# Mutating a nanobody against a Vallitalea acyl carrier protein

The target, an acyl carrier protein from Vallitalea: MVLGYVQKTIAEKIGVEKPKEISLEFSFVEDKRMNEDEFFSMLEDLEEEMQIDLVDYAWKFETVKQLVDYINRHK

The starting nanobody, numbered sequentially along its chain: QVQLVESGGGLVQAGGSLRLSCAASGRTVRILRAGWFRQAPGKEREFVAVVSWLFGDTDYAHSVKGRFTISRDNAKNTVYLQMNSLKPEDTAVYYCAVEVWRGGGGSETYWGQGTQVTVSS

Folding the sequences together gives this model.
């Protein structure tokens, strides 16, 4: 559930048609599919949907898995 | 608000090296990128180097590429400029800048007060 929404939000930022193809191992840092501005914008979108603080903790999220795990722990 | 303090400037002979530091304090959690600019007397401020804060990507002005290296230490909120093979043309006041995410696709840039670098012949 959280994974699906995170995948959808990422897909919108980087222009991927099939959000489910974005793996848990996807690395915001290493895969170079979005810049920091797009990354912060993505985190803002997720903050609005999930109602948790994410932008101030951006440094914690290198991979999709880390972001999803963080959201699940703080929901 | 973010405060920036540059250090490491000084007088050096041509061919020498200097390492500049810029320490950021205040509300530093949303830094997008940090960089260095310089201004020689009677000239406009010009871009020198930039590093993206989280992802570590770098870019350089053509005139310094291969001689200068920008780096950052996220834990210390500090950005560095290693300047090698210095030339008299590098003489300038060097300014640190950080760009901070403001939200909604916007950002704000904060500047240090500058540090003088003088390269003698």
């Amino acid at each position: 559930m959280v994974l699906g929404y995170v995948q959808k939000t990422i897909a919108e930022k980087i222009g991927v048609e099939k959000p489910k193809e974005i793996s848990l191992e996807f690395s915001f840092v290493e895969d170079k599919r979005m810049n920091e501005d797009e990354f912060f914008s993505m985190l803002e979108d997720l903050e609005e949907e999930m109602q948790i603080d994410l932008v101030d903790y951006a440094w914690k999220f290198e991979t999709v898995k880390q972001l999803v795990d963080y959201i699940n722990r703080h929901k | 608000q973010v405060q920036l303090v540059e250090s490491g400037g000084g007088l050096v002979q041509a061919g020498g090296s200097l390492r500049l530091s810029c320490a950021a304090s205040g509300r530093t959690v949303r830094i997008l990128r940090a960089g260095w600019f310089r201004q020689a007397p009677g000239k406009e401020r010009e871009f020198v180097a930039v590093v993206s804060w989280l992802f570590g990507d770098t870019d350089y002005a053509h005139s310094v590429k291969g001689r200068f290296t920008i780096s950052r230490d996220n834990a210390k909120n500090t950005v560095y400029l290693q300047m090698n093979s210095l030339k008299p043309e590098d003489t300038a006041v060097y300014y640190c800048a950080v760009e901070v995410w403001r939200g909604g696709g916007g950002s704000e840039t904060y500047w240090g007060q500058g540090t003088q670098v003088t390269v003698s012949s």

All structures and outcomes described here were predicted by computation, and none was measured.

## Candidate 1: I31V + L54F + G104L

I31V + L54F + G104L made a far poorer predicted binder than the starting design. In CDR2, L54 had nestled among the target's hydrophobic F39, F40, A58 and W59. Phenylalanine kept F40 and W59 and made a backbone hydrogen bond to target E36, but lost F39 and A58. In CDR3, L104 gave up glycine's backbone hydrogen bond to target E44, while in CDR1, V31 lost a faint touch on F40. Either the poorer packing or the lost bond could have been costly.

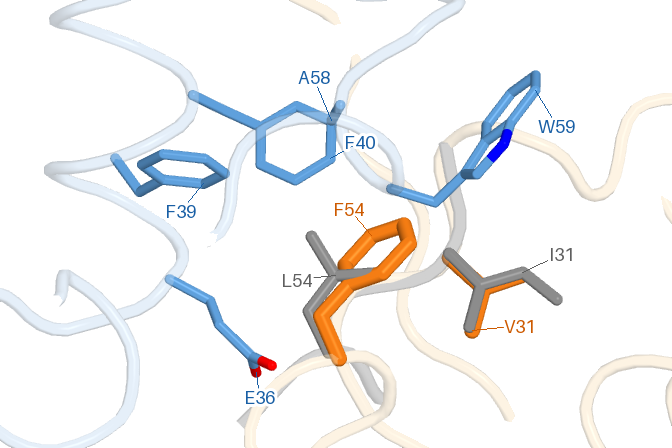
L54F and I31V near target E36, F39, F40, A58 and W59, with old side chains gray, new ones orange and target residues blue. Throughout, dashed lines are the polar contacts of just the one model drawn; a bond that most other predictions lack is treated as absent in the text.

## Candidate 2: V29N

V29N, in the binder's CDR1, was predicted to strengthen binding, and this candidate became the current lead. Valine had simply rested against target D56. Asparagine kept that contact and added a hydrogen bond to the D56 backbone, which probably explained the gain: an amide can engage a polar group that valine's side chain cannot.

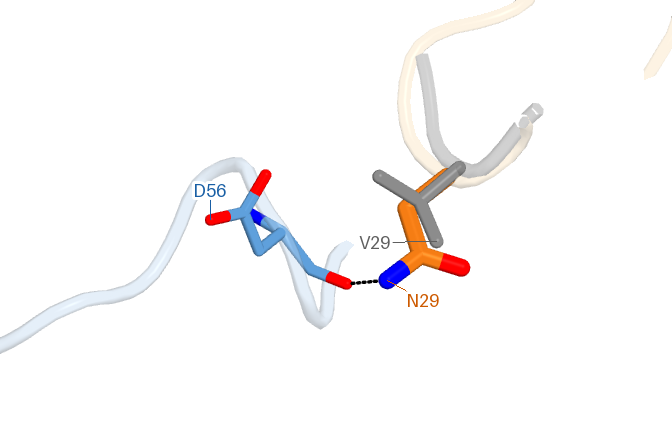
The binder's V29N beside target D56.

## Candidate 3: N29G + L54I + F55S

With N29G + L54I + F55S, computed binding went down sharply. The complex could not be modelled reliably, so only the old contacts offered clues. Glycine removed the amide that bonded to target D56, isoleucine reshaped the hydrophobic contact at 54, and serine removed a ring that had lain against target F28, V29, N35, E36 and F39.

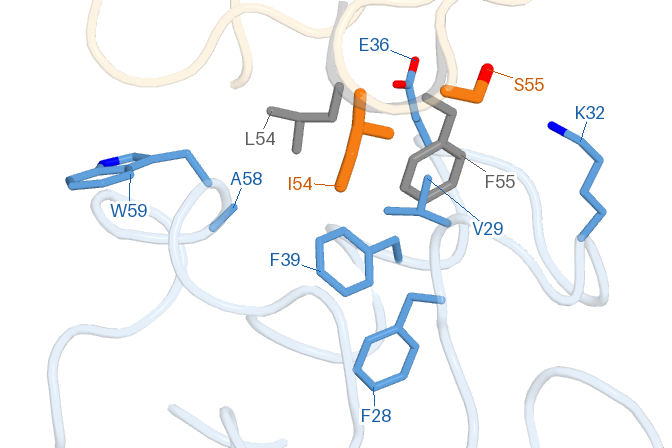
L54I and F55S laid onto the current lead's pose, near target F28, V29, E36, F39 and W59.

## Candidate 4: R30M

R30M was computed to be unfavorable. This CDR1 arginine had leaned on target V55 and formed a salt bridge with D56. Methionine kept V55 and reached target F40, but the extra hydrophobic contact apparently did not repay the lost charge pair.

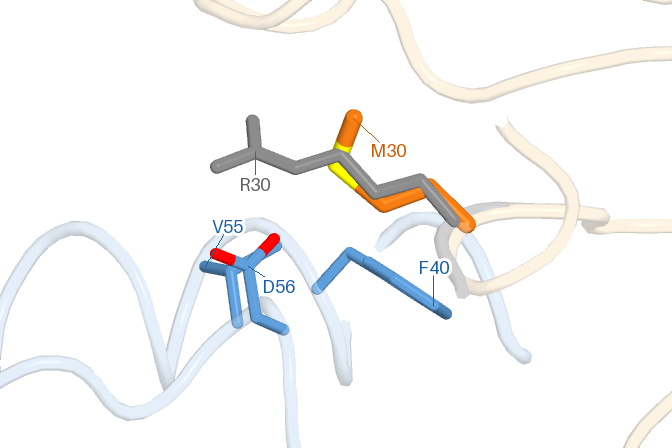
R30M with target F40, V55 and D56.

## Candidate 5: R33H + S52Y + L54G

R33H + S52Y + L54G ranked far worse than the current lead and gave no trustworthy binding geometry. Histidine, shorter and mostly neutral, was an unlikely substitute in CDR1 R33's salt bridge with target D37. In CDR2, glycine stripped away L54's hydrophobic side chain, and tyrosine added bulk where serine had grazed target E36. Any of these could have contributed.

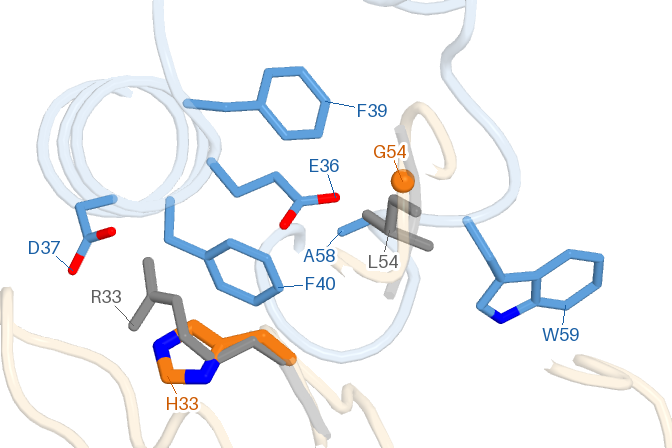
L54G and R33H laid onto the current lead's pose, near target E36, D37, F39, F40 and W59.

## Candidate 6: L32Y + W101Q

L32Y + W101Q was predicted to weaken binding greatly, and the nanobody's placement became uncertain. L32 in CDR1 had contacted target E36, D37 and F40, while W101 in CDR3 had covered D37, F40, S41 and E44 on the same helix. Tyrosine may have crowded that surface, and glutamine lacked the broad face of an indole.

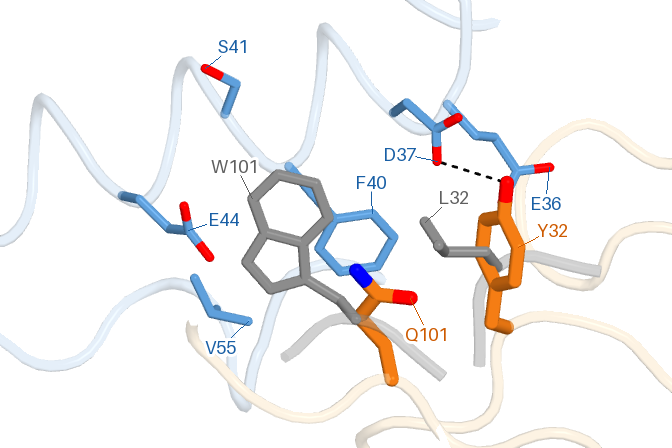
L32Y and W101Q with target E36, D37, F40, S41 and E44.

## Candidate 7: I31S + L32D + W101F

I31S + L32D + W101F was a much poorer predicted binder, with no dependable model of the complex. Aspartate put a negative charge where leucine had met the target's acidic E36 and D37, so repulsion was plausible. The other mutations also shrank hydrophobic side chains near target F40.

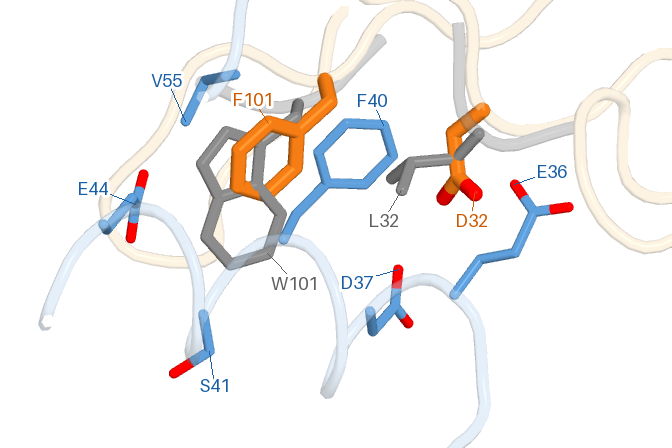
W101F and L32D with target E36, D37, F40, S41 and E44.

## Candidate 8: R102V

R102V left computed binding essentially unchanged and was not kept. Neither arginine nor valine at this CDR3 position made a lasting contact with the target, consistent with the charge being dispensable.

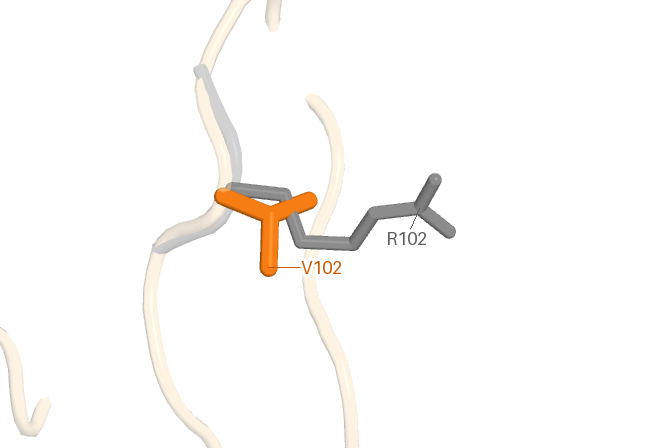
R102V, with no target residue close enough to draw.

## Candidate 9: G56Q

G56Q ranked about level with the current lead, which stayed in place. The CDR2 glycine had only brushed target E36, and glutamine found no stable partner. A salt bridge appeared between binder R27 and target D56 without any evident benefit.

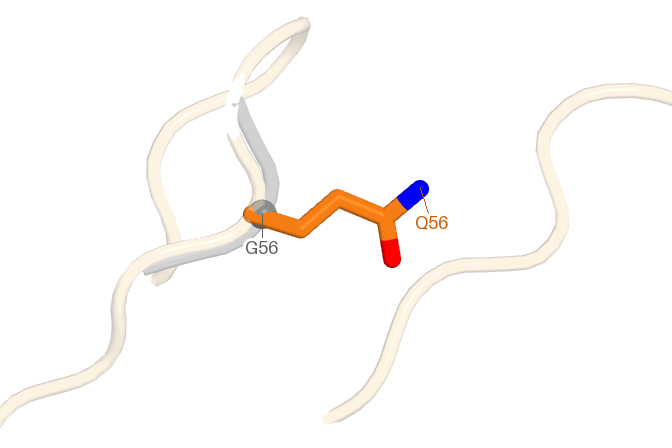
G56Q, with no target residue within drawing range.

## Candidate 10: N29F + F55W + W101F

Computed binding went down with N29F + F55W + W101F. F29 still lay against target D56 but lost the hydrogen bond to its backbone. W55 kept phenylalanine's contacts and added target M34. F101 held target F40 and E44 and reached V55, but let go of D37 and S41. The losses seemed to outweigh the new packing.

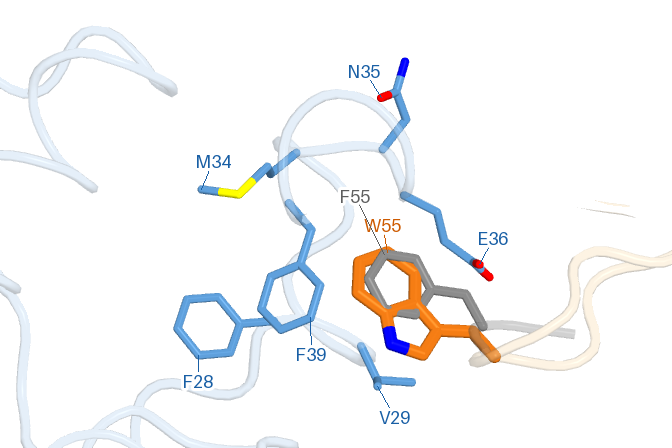
F55W among target F28, V29, M34, N35, E36 and F39.

## Candidate 11: G56N + G103R

G56N + G103R was computed to be neutral and was not carried forward. In CDR3, G103 had scarcely reached target E44, whereas arginine formed salt bridges with E44 and E47. N56 lost glycine's marginal contact with target E36. The contacts did not explain the flat result, though exposed salt bridges often barely repay the cost of shedding water.

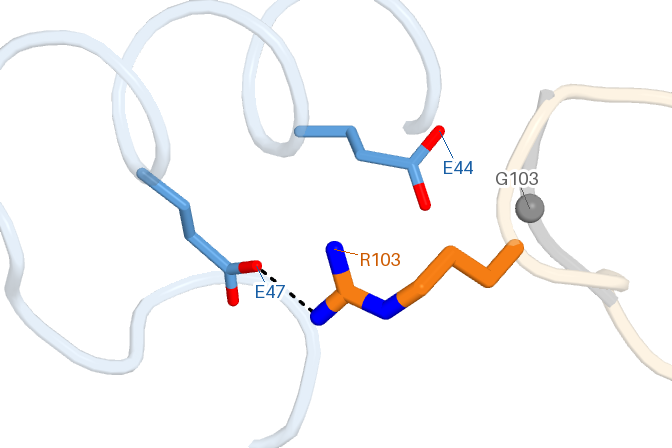
G103R with target E44 and E47.

## Candidate 12: R30W + S52N + G104H

R30W + S52N + G104H ranked worse. Tryptophan stayed against target V55 but replaced the salt bridge to D56 with a hydrogen bond. N52 sat more closely against target E36, and H104 preserved the backbone bond to target E44. The lost charge at 30 was a reasonable suspect, given R30M, though it was not isolated here.

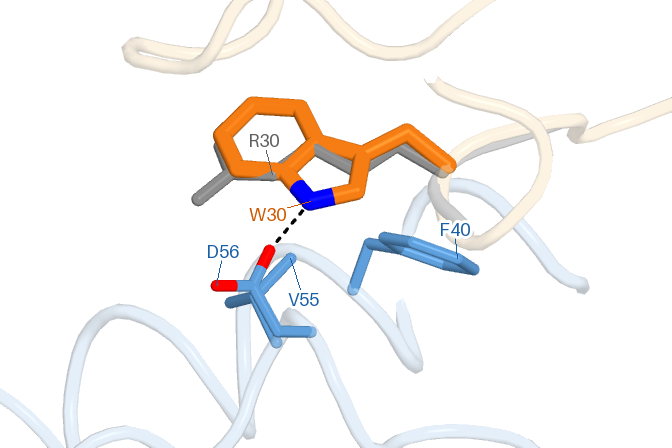
R30W with target F40, V55 and D56.

## Candidate 13: R33P + S52T + D57S

R33P + S52T + D57S was computed to be strongly unfavorable. The salt bridges from binder R33 to target D37 and from CDR2's D57 to target K32 both disappeared, and proline may also have strained the backbone. Threonine hydrogen-bonded to target E36, and binder R27 paired with target D56, but these gains evidently fell short.

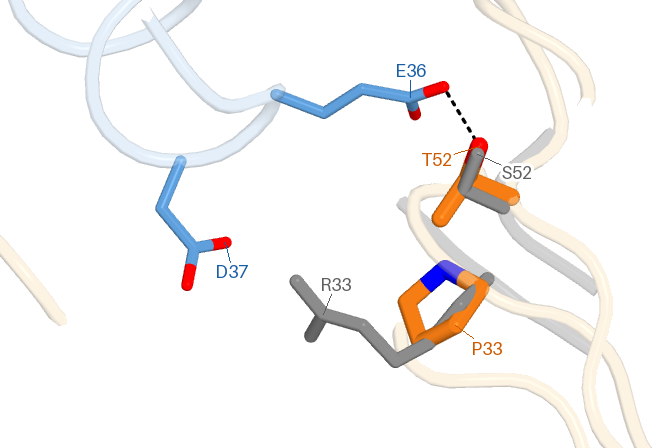
S52T and R33P with target E36 and D37.

## Candidate 14: L32M + R33Y + S52L

Computed binding fell steeply with L32M + R33Y + S52L. Methionine retained target D37 and F40 but lost E36, which L52, like serine before it, only skimmed. Tyrosine at 33 made no persistent contact, so the missing salt bridge to D37 was again a likely contributor.

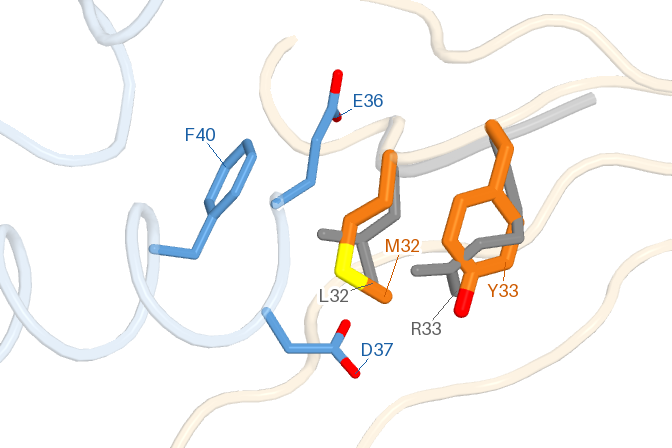
L32M and R33Y with target E36, D37 and F40.

## Candidate 15: E108D

E108D made no appreciable difference to predicted binding and was not kept. It shortened an acidic CDR3 side chain that did not steadily engage the target in either form.

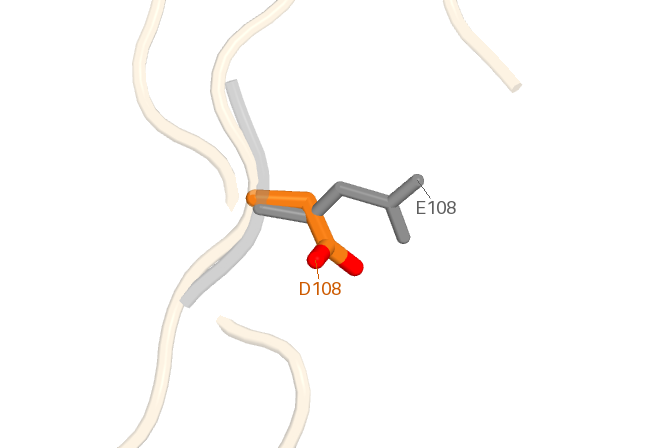
E108D, with no target residue near enough to show.

## Candidate 16: S52G + G56Q + R102V

S52G + G56Q + R102V was a better predicted binder and became the current lead, with V29N retained. The contacts offered no explanation: positions 52 and 56 still only grazed target E36, and 102 remained unengaged. G56Q and R102V had each been neutral alone, pointing to S52G or to the combination. Glycine perhaps let CDR2 settle more comfortably.

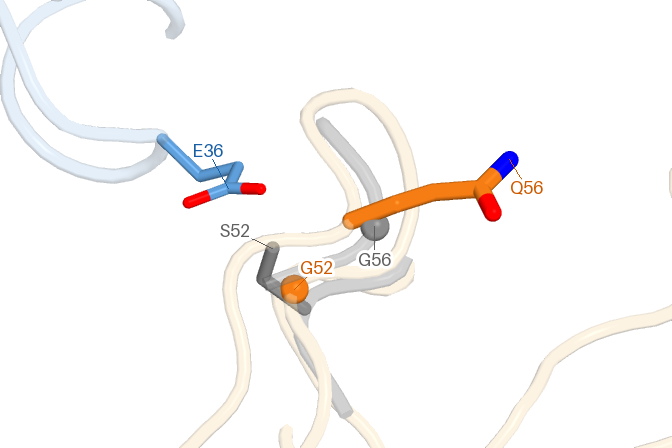
S52G and G56Q near target E36.

## Candidate 17: L32M + F55H

Computed binding went up with L32M + F55H, and both mutations joined the current lead. Methionine kept leucine's contacts with target E36, D37 and F40. Histidine traded much of phenylalanine's broad packing for hydrogen bonds to the backbone of target V29 and M34, while resting against V29 and K32. A polar ring plausibly suited this target loop, although neither mutation was tested alone.

The interface also shifted elsewhere. Binder N29 and I31 gained backbone hydrogen bonds to target W59, binder R33 added a salt bridge to target E36, and binder L54 lost touch with target F40 and A58.

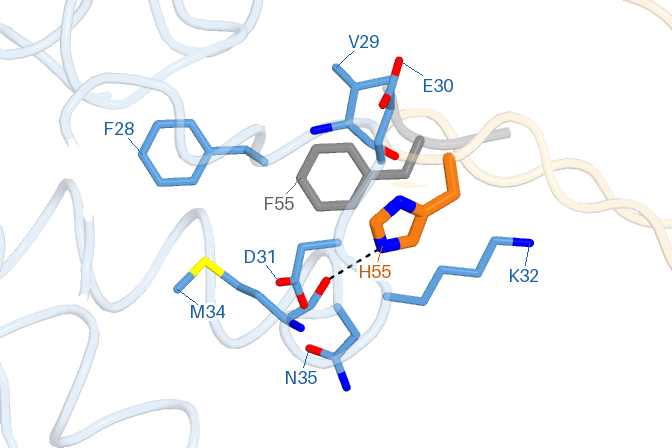
F55H beside target F28, V29, K32, M34 and N35.

## Candidate 18: G52R + L54P + G103Y

G52R + L54P + G103Y ranked far below the current lead, and no convincing complex emerged. L54 had contacted target F28, N35, E36, F39 and W59, with a backbone hydrogen bond to E36. Proline, rigid and lacking a backbone NH, could have disrupted that arrangement. The large side chains replacing glycines near target E36 and E44 might also have interfered.

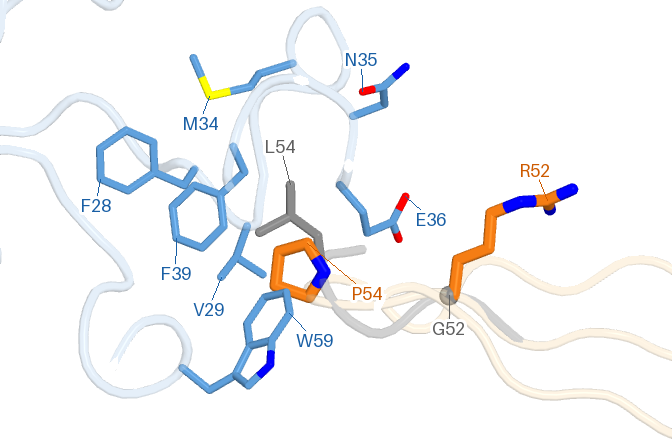
L54P and G52R laid onto the current lead's pose, near target F28, N35, E36, F39 and W59.

## Candidate 19: I31L + R33N

I31L + R33N was predicted to weaken binding substantially. Asparagine made a backbone hydrogen bond to target E36 in place of arginine's salt bridges with E36 and D37. L31 only brushed target F40, and binder positions 29 and 31 lost their backbone bonds to target W59. New packing of binder W53 against target F39, F40 and A58 apparently could not compensate.

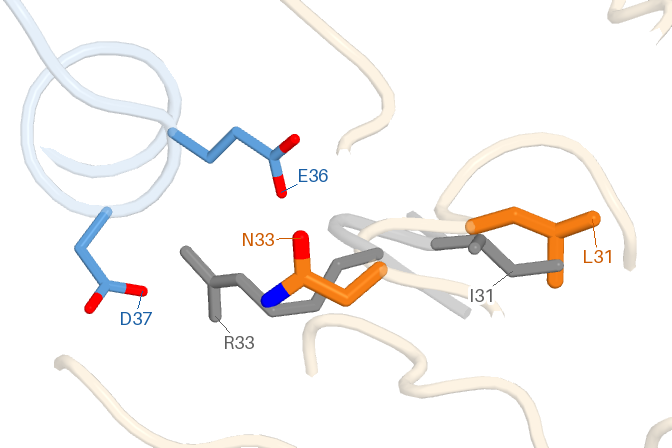
R33N and I31L with target E36 and D37.

## The final design and what the target wanted

The best design was candidate 17, carrying V29N + L32M + S52G + F55H + G56Q + R102V. It was a far better predicted binder than the starting nanobody, and its interface was modelled with confidence.

Its sequence: QVQLVESGGGLVQAGGSLRLSCAASGRTNRIMRAGWFRQAPGKEREFVAVVGWLHQDTDYAHSVKGRFTISRDNAKNTVYLQMNSLKPEDTAVYYCAVEVWVGGGGSETYWGQGTQVTVSS

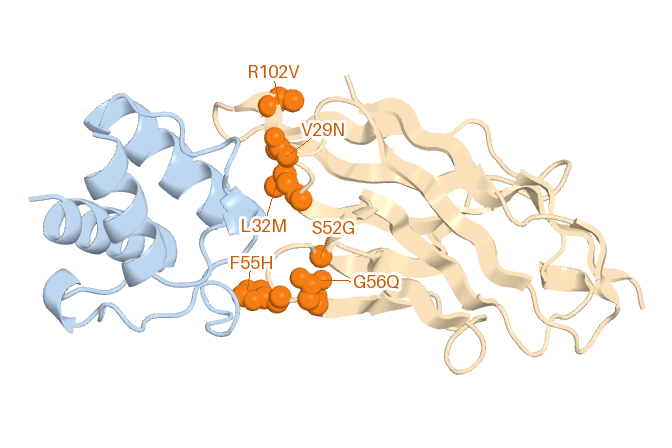
The final complex, with the target pale blue, the binder pale orange and side chains that differ from the start as orange spheres.

The predictions favored a CDR1 that answered the target's acids with positive charge: R30 against target D56, and R33 against target E36 and D37. Both candidates lacking R30 ranked worse, and all those lacking R33 ranked far worse, although R33 never changed alone. In CDR2, D57 supplied the opposite pairing with target K32.

They also favored keeping leucine at binder 54 against the target's aromatic F28, F39 and W59, tryptophan at 101 along the helix bearing F40 and E44, and leucine or methionine at 32. The evidence for these came from combined mutations. Polar side chains that reached the target's backbone were favored too: asparagine at binder 29 on its own, and histidine at 55 alongside M32. Small residues, glycine or serine, occupied 52 in every lead.

The changes to avoid, by these predictions, were removing R30 or R33, reshaping L54, shrinking W101, and probably placing an acid beside target E36 and D37. Mutations at binder 56, 102 and 108 mattered little alone, and extra salt bridges from R27 or R103 brought no computed gain.